The target is a bacterial YCII-related domain-containing protein. Its binding site combines a helical face, a hydrophobic patch spanning helix, strand and loop, and a cluster of arginines.

Target sequence: MKTYVMAFLKRGPNRSQDSITAANLQRSHLDNITKLAQMGKLVVAGPFLDTGDLRGIYIFDVATIEQAKKLTETDLAIQQGTLVMELKLWYGSAALLKTNEIHKKIAKVEI

The starting design is an 83-residue helical minibinder: SSPASRRLARLFRELAGAEEFDSEEFRALLRRIAREVAANGDLSPEQKRIMLDNLEAARNDPPDANPWVLLVFARIVEEAGRQ

Co-folded model of the target and the binder:
């Protein structure tokens, strides 16, 4: 068991982008998720499948909410306000530290 | 997997990779996917509802379209077609 930071990813208030800008922000957001996972900082990420305002969750392997905020500062969707994160300290299984290693071994099958 | 489900999975992946949301090509792809979801014999009613809701959201407000969710839908359709 250890402390993580869970992020609740929510629909943001800024919806004024043109079509091409919106598509670019979505791609940049997904690339940023991949980058954080490669660095070992993002141990779980997944979208909710409904169309509600709560879009997904992340679990960061960091000790503080401030550390998690710094990891998300380069995400263009967060910067532009099309997505918003609510960050909470979360106590969970230390086994989550192995998820990226395990996923890498089976990724071609899973997605 | 069934040919219909393989085709639908490919269409979801194409939609997830869209480079612009305000084109006739994008709108036509949305309509085609909606028709094929509704007609698919491998998907459950609940799976169809979730997929159709997401397609409607994408039609009304393209920035709400989540490409990660669309890729998950492609996987779900493939799995349903294998059964």
């Amino acid at each position: 068991m250890k402390t993580y930071v869970m992020a609740f990813l929510k629909r943001g208030p800024n919806r004024s982008q043109d079509s091409i800008t919106a598509a670019n922000l979505q791609r940049s957001h997904l690339d940023n998720i991949t980058k954080l996972a490669q660095m070992g900082k993002l141990v779980v990420a997944g979208p909710f499948l409904d169309t509600g305002d709560l879009r997904g969750i992340y679990i960061f392997d960091v000790a503080t909410i401030e550390q998690a905020k710094k990891l998300t500062e380069t995400d263009l969707a967060i910067q532009q306000g099309t997505l918003v994160m609510e960050l909470k300290l979360w106590y969970g299984s230390a086994a989550l530290l192995k998820t990226n290693e395990i996923h890498k071994k089976i990724a071609k099958v899973e997605i | 997997s069934s040919p219909a489900s393989r085709r639908l999975a490919r269409l979801f992946r194409e939609l997830a990779g869209a480079e612009e949301f305000d084109s006739e090509e994008f709108r036509a792809l949305l309509r085609r996917i909606a028709r094929e979801v509704a007609a698919n014999g491998d998907l459950s009613p609940e799976q169809k509802r979730i997929m159709l809701d997401n397609l409607e959201a994408a039609r009304n407000d393209p920035p709400d379209a989540n490409p990660w969710v669309l890729l998950v839908f492609a996987r779900i359709v493939e799995e349903a077609g294998r059964q």

All structures and binding outcomes here are model predictions, and experiments might show something different. Each trial makes one substitution in the binder and compares the result with the reference, the best design so far.

## Trial 1: F21M

Does F21M give better affinity than the reference? No, predicted affinity is about equal. The binder's loop residue F21 lies against target S19, A22, A23 and Q26, whereas methionine only grazes I20. New contacts elsewhere, including a salt bridge from binder E19 to target R27, may compensate.

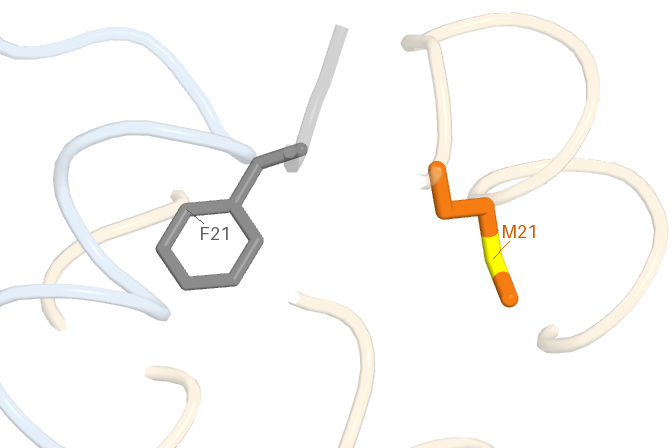
F21M, with the old binder laid onto the new pose, the old side chain gray and the new orange; target residues, blue in these close-ups, are too distant to appear. In every panel, a dashed line is a polar contact in that particular model; the discussion ignores those that don't recur across predictions.

## Trial 2: E20L

True or false: the E20L variant binds less tightly than the reference. False; modelled binding is roughly equal. Leucine turns a glancing loop contact into packing on target I20, but binder F21 loses touch with target Q26, perhaps cancelling the gain.

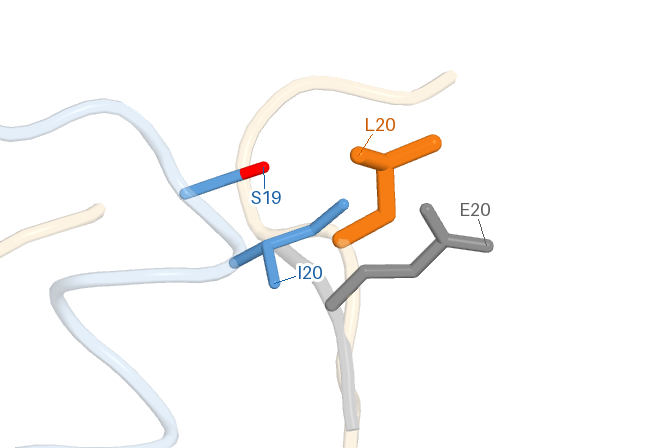
E20L beside target S19 and I20.

## Trial 3: F21L

Is F21L favourable for binding? It is predicted to be neutral. Like methionine, leucine gives up the ring's packing and only brushes target S19 and I20. The salt bridge from binder E19 to target R27 appears again, suggesting that this loop has another way to settle.

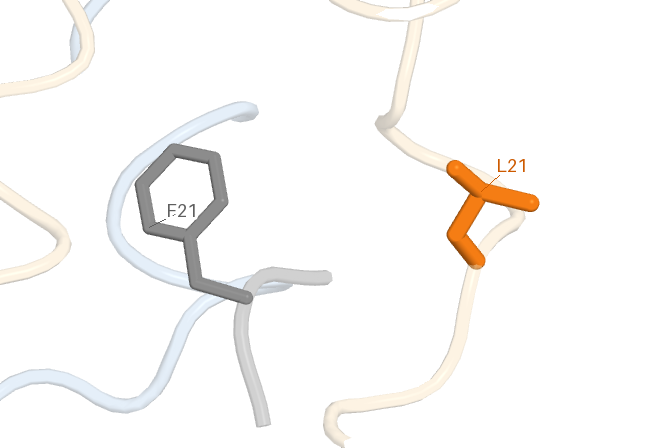
F21L, with the old binder laid onto the new pose and no target residue near enough to draw.

## Trial 4: V72A

With V72A, is binding tightened or loosened? Seemingly neither, in the prediction. Shortening this helix 4 side chain nearly removes its contact with target L49, but binder F73 now packs there and plausibly fills in.

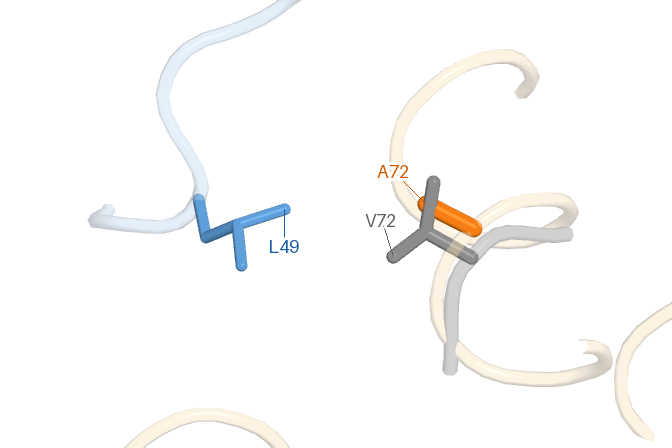
V72A beside target L49.

## Trial 5: F21Q

Should we expect F21Q to boost binding? No, expect no real change. Polar glutamine makes only faint contact with target S19, A22 and A23, and two hydrogen bonds disappear elsewhere. The contacts do not explain why this costs so little.

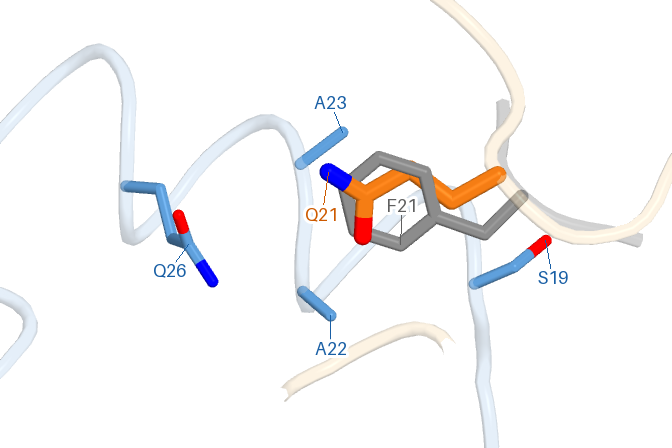
F21Q with target S19, A22, A23 and Q26.

## Trial 6: D22L

Does D22L improve or spoil binding? It is predicted to do neither. Leucine keeps this loop position against target S19 but drops a hydrogen bond involving the backbone, which therefore seems dispensable. The starting design is still the reference.

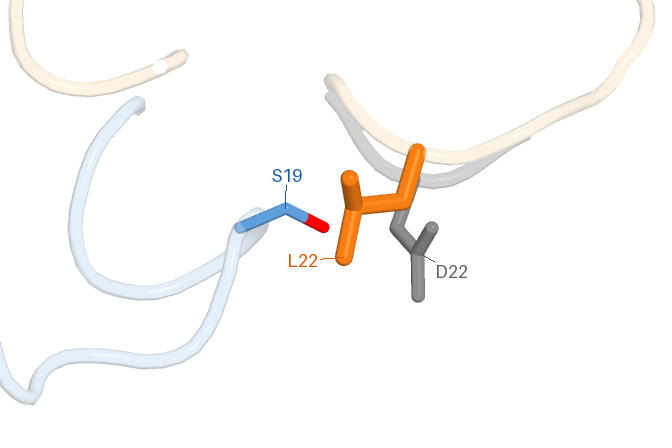
D22L beside target S19.

## Trial 7: D61W

Does D61W give better affinity than the reference? No, predicted affinity is poorer. The binder's loop residue D61 forms a salt bridge with target R15, which bulky, uncharged tryptophan cannot reproduce. The variant's placement on the target is uncertain, so lost charge pairing is only a possible cause.

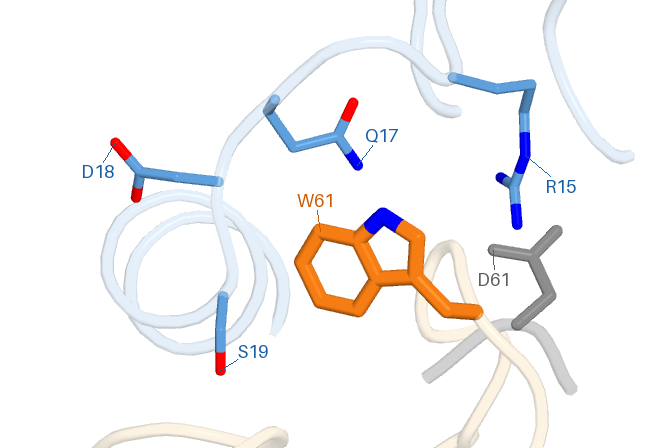
D61W with target R15, Q17, D18 and S19.

## Trial 8: P63L

True or false: the P63L variant binds less tightly than the reference. False; it is predicted to bind more tightly. Proline in this loop packs only on target A22, while leucine also reaches R15, Q17 and T82 and keeps the backbone hydrogen bond to Q26. Binder D64 gains a salt bridge with target R55 too. These additions apparently outweigh the contacts that binder F21 and D22 lose with target S19. P63L is carried forward into the reference.

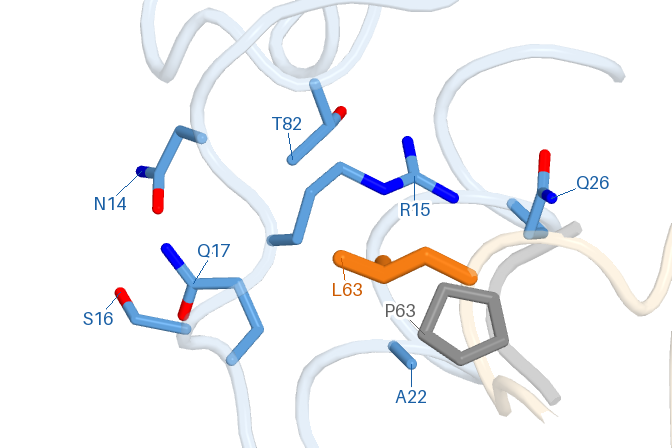
P63L with nearby target residues, including R15, Q17, A22, Q26 and T82.

## Trial 9: E20D

Is E20D favourable for binding? Yes, the prediction is strongly favourable. In the current reference, E20 hydrogen-bonds to target S19 and packs on I20, and aspartate does the same. Elsewhere, binder V72 gains target P47, while D61 and L63 shed some contacts. The shorter side chain may seat the loop better, but the contacts do not account for so large a gain. The reference now carries P63L+E20D.

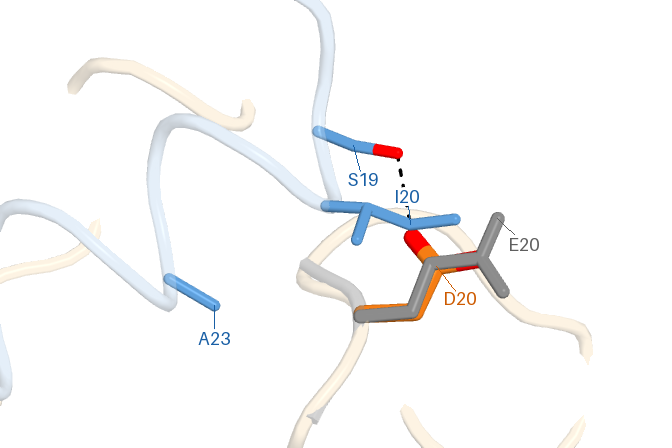
E20D with target S19, I20 and A23.

## Trial 10: L71E

With L71E, is binding tightened or loosened? Loosened, by the look of the prediction. L71, in helix 4, only skims target L30, and glutamate finds no lasting partner. Binder W68 loses target Y58 and V72 loses P47, so a charge beside the hydrophobic patch may unsettle the helix's fit.

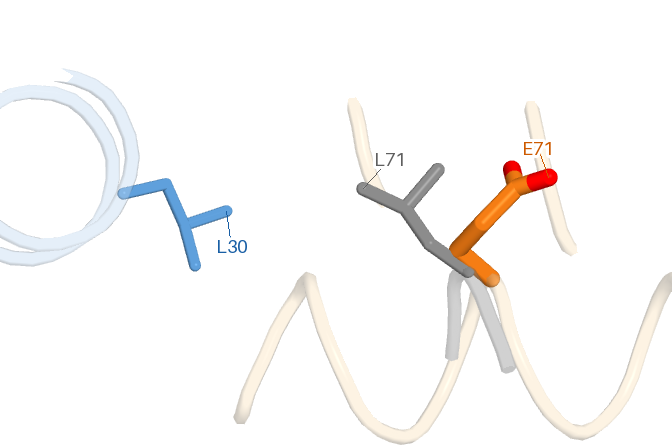
L71E beside target L30.

## Trial 11: I50V

Should we expect I50V to boost binding? No, expect about the same. Both side chains pack from helix 3 onto target L49, so isoleucine's extra carbon seems unnecessary. The reference is unchanged.

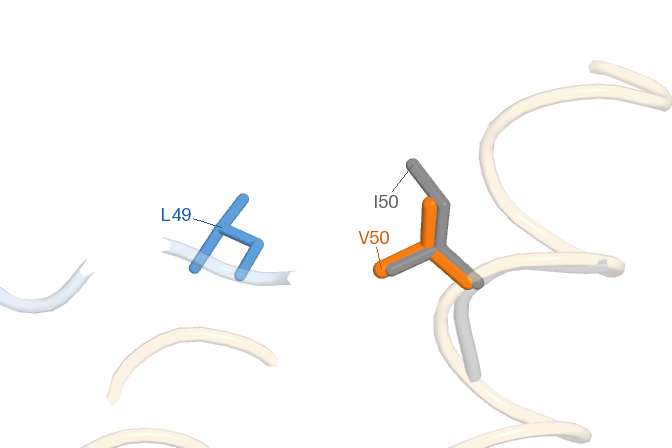
I50V beside target L49.

## Trial 12: D61R

Does D61R improve or spoil binding? It is predicted to spoil it badly. The salt bridge to target R15 gives way to a positive charge close to target R11, where repulsion is likely. Binder F21 also loses much of its hold. Together with D61W, this suggests that position 61 needs its negative charge.

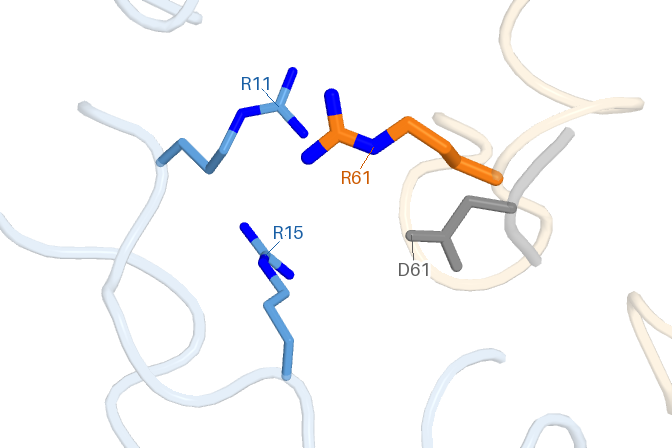
D61R with target R11 and R15.

## Trial 13: L63K

Does L63K give better affinity than the reference? No, predicted affinity is far poorer. Lysine still packs on target R15 and Q17, but it brings a positive charge to an arginine-rich surface. Binder D64 loses its salt bridge to target R55, and F21 loses contacts as well. Leucine probably suits this spot because it offers reach without charge.

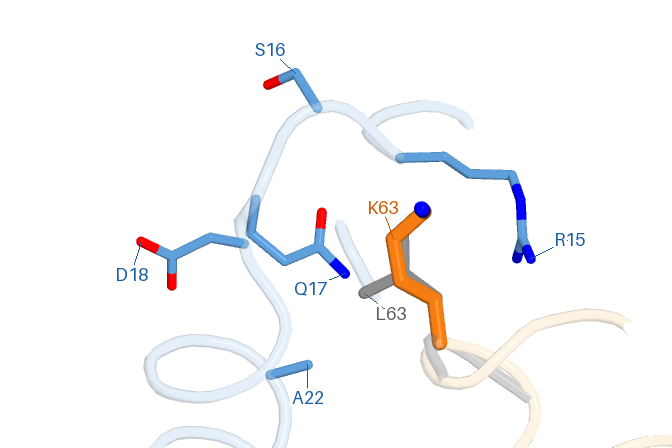
L63K with target R15, S16, Q17, D18 and A22.

## Trial 14: W68N

True or false: the W68N variant binds less tightly than the reference. True, much less tightly in the model. From helix 4, tryptophan spreads over target L30, I33, A45, G46, P47 and Y58. Small, polar asparagine reaches only L30 and P47, presumably leaving much of this hydrophobic patch uncovered.

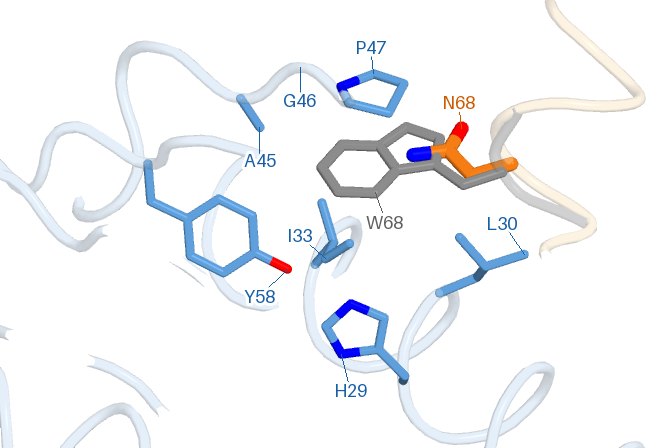
W68N with target residues including L30, I33, P47 and Y58.

## Trial 15: R82M

Is R82M favourable for binding? The prediction is neutral. Near the end of helix 4, neither arginine nor methionine makes a persistent contact with the target, so there seems to be little to gain or lose.

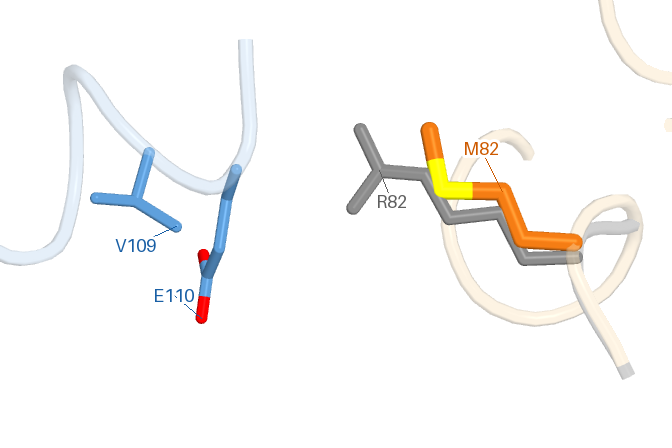
R82M with target V109 and E110.

## Trial 16: F21L

With F21L in the P63L+E20D reference, is binding tightened or loosened? This time it is predicted to loosen. Leucine keeps the backbone hydrogen bond to target S19 and the packing on A22 and A23, but falls short of Q26. Binder A57, L63 and V72 each lose a contact too. The same substitution is neutral in the starting design, so the ring's value appears to depend on its surroundings.

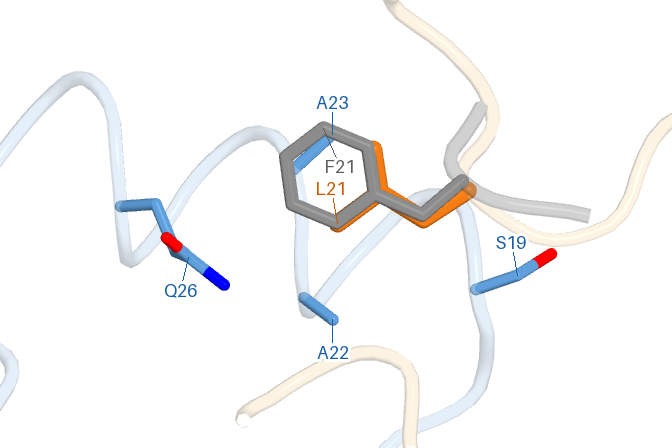
F21L with target S19, A22, A23 and Q26.

## Trial 17: D64W

Should we expect D64W to boost binding? No, expect a steep decline. The binder's loop residue D64 forms salt bridges with target R11, R15 and R55. Tryptophan packs on R11, T51 and R55, but its bulk seems a poor substitute for a carboxylate among these positive charges.

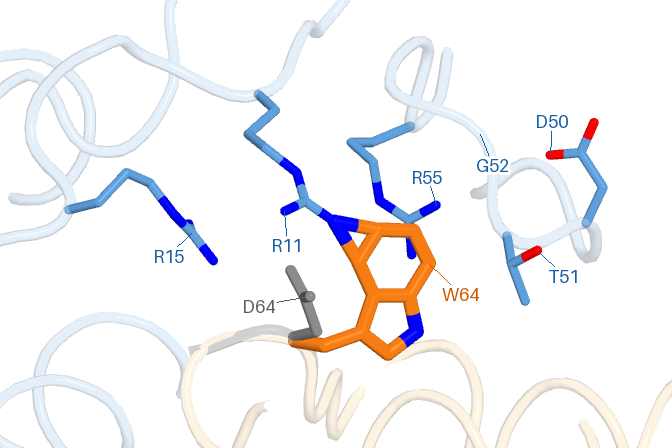
D64W with target residues including R11, R15, T51 and R55.

## Trial 18: W68L

Does W68L improve or spoil binding? It spoils predicted binding severely. Leucine is hydrophobic, yet like asparagine it covers only target L30 and P47, giving up I33, A45, G46 and Y58. The patch appears to need the breadth of a large ring as well as nonpolar character.

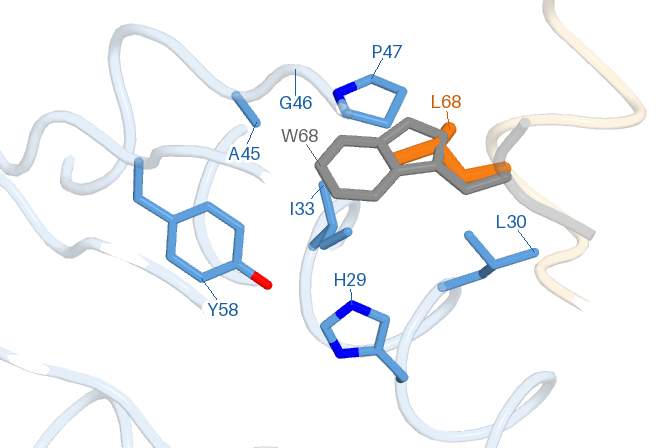
W68L with target residues including L30, I33, P47 and Y58.

## Trial 19: N66L

Does N66L give better affinity than the reference? No, predicted affinity is far poorer. Asparagine makes only light contact with target Q26 and R55, while leucine packs on R55 and L83. Binder L63 loses target Q17, but other contacts are gained, so the tally does not explain the drop. N66 may help shape the loop leading into helix 4, a common role for asparagine.

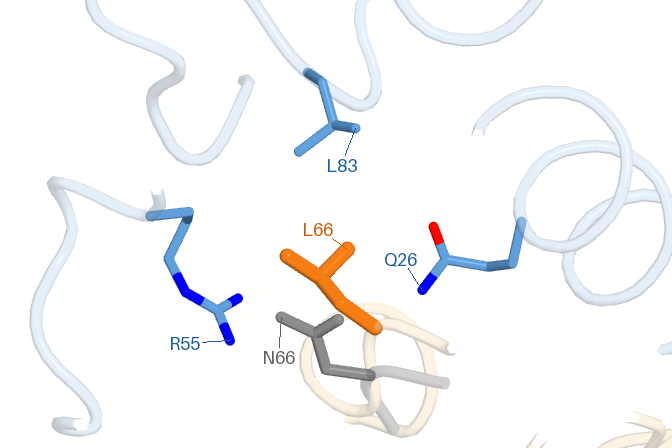
N66L with target Q26, R55 and L83.

## What the target wants

The best design overall carries P63L+E20D and is predicted to bind far better than the start, with a confidently modelled interface.

Final sequence: SSPASRRLARLFRELAGAEDFDSEEFRALLRRIAREVAANGDLSPEQKRIMLDNLEAARNDPLDANPWVLLVFARIVEEAGRQ

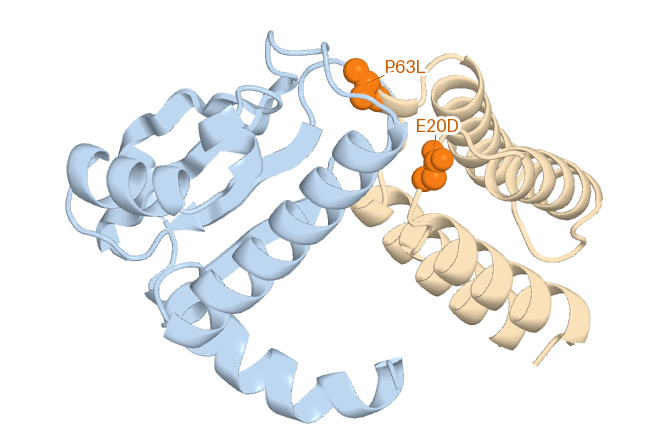
The final complex, with the target pale blue, the binder pale orange and the substituted side chains as orange spheres.

The predictions favor a large aromatic side chain at binder position 68, covering the target patch around L30, I33, P47 and Y58. They favor aspartates at 61 and 64, facing the target's arginines, with uncharged leucine at 63 against target R15 and Q17. Along the target's helix, they prefer aspartate at binder position 20 and, in the improved design, phenylalanine at 21. Binder positions 50 and 72 pack on target L49, and each tolerates a smaller hydrophobic residue where tested, while 22 and 82 also accept the changes tried.

The predictions argue against positive charge at 61 or 63, tryptophan in place of either of the aspartates at 61 and 64, and a smaller side chain at 68. They also favor keeping N66 and L71, which seem to matter even though they hardly touch the target.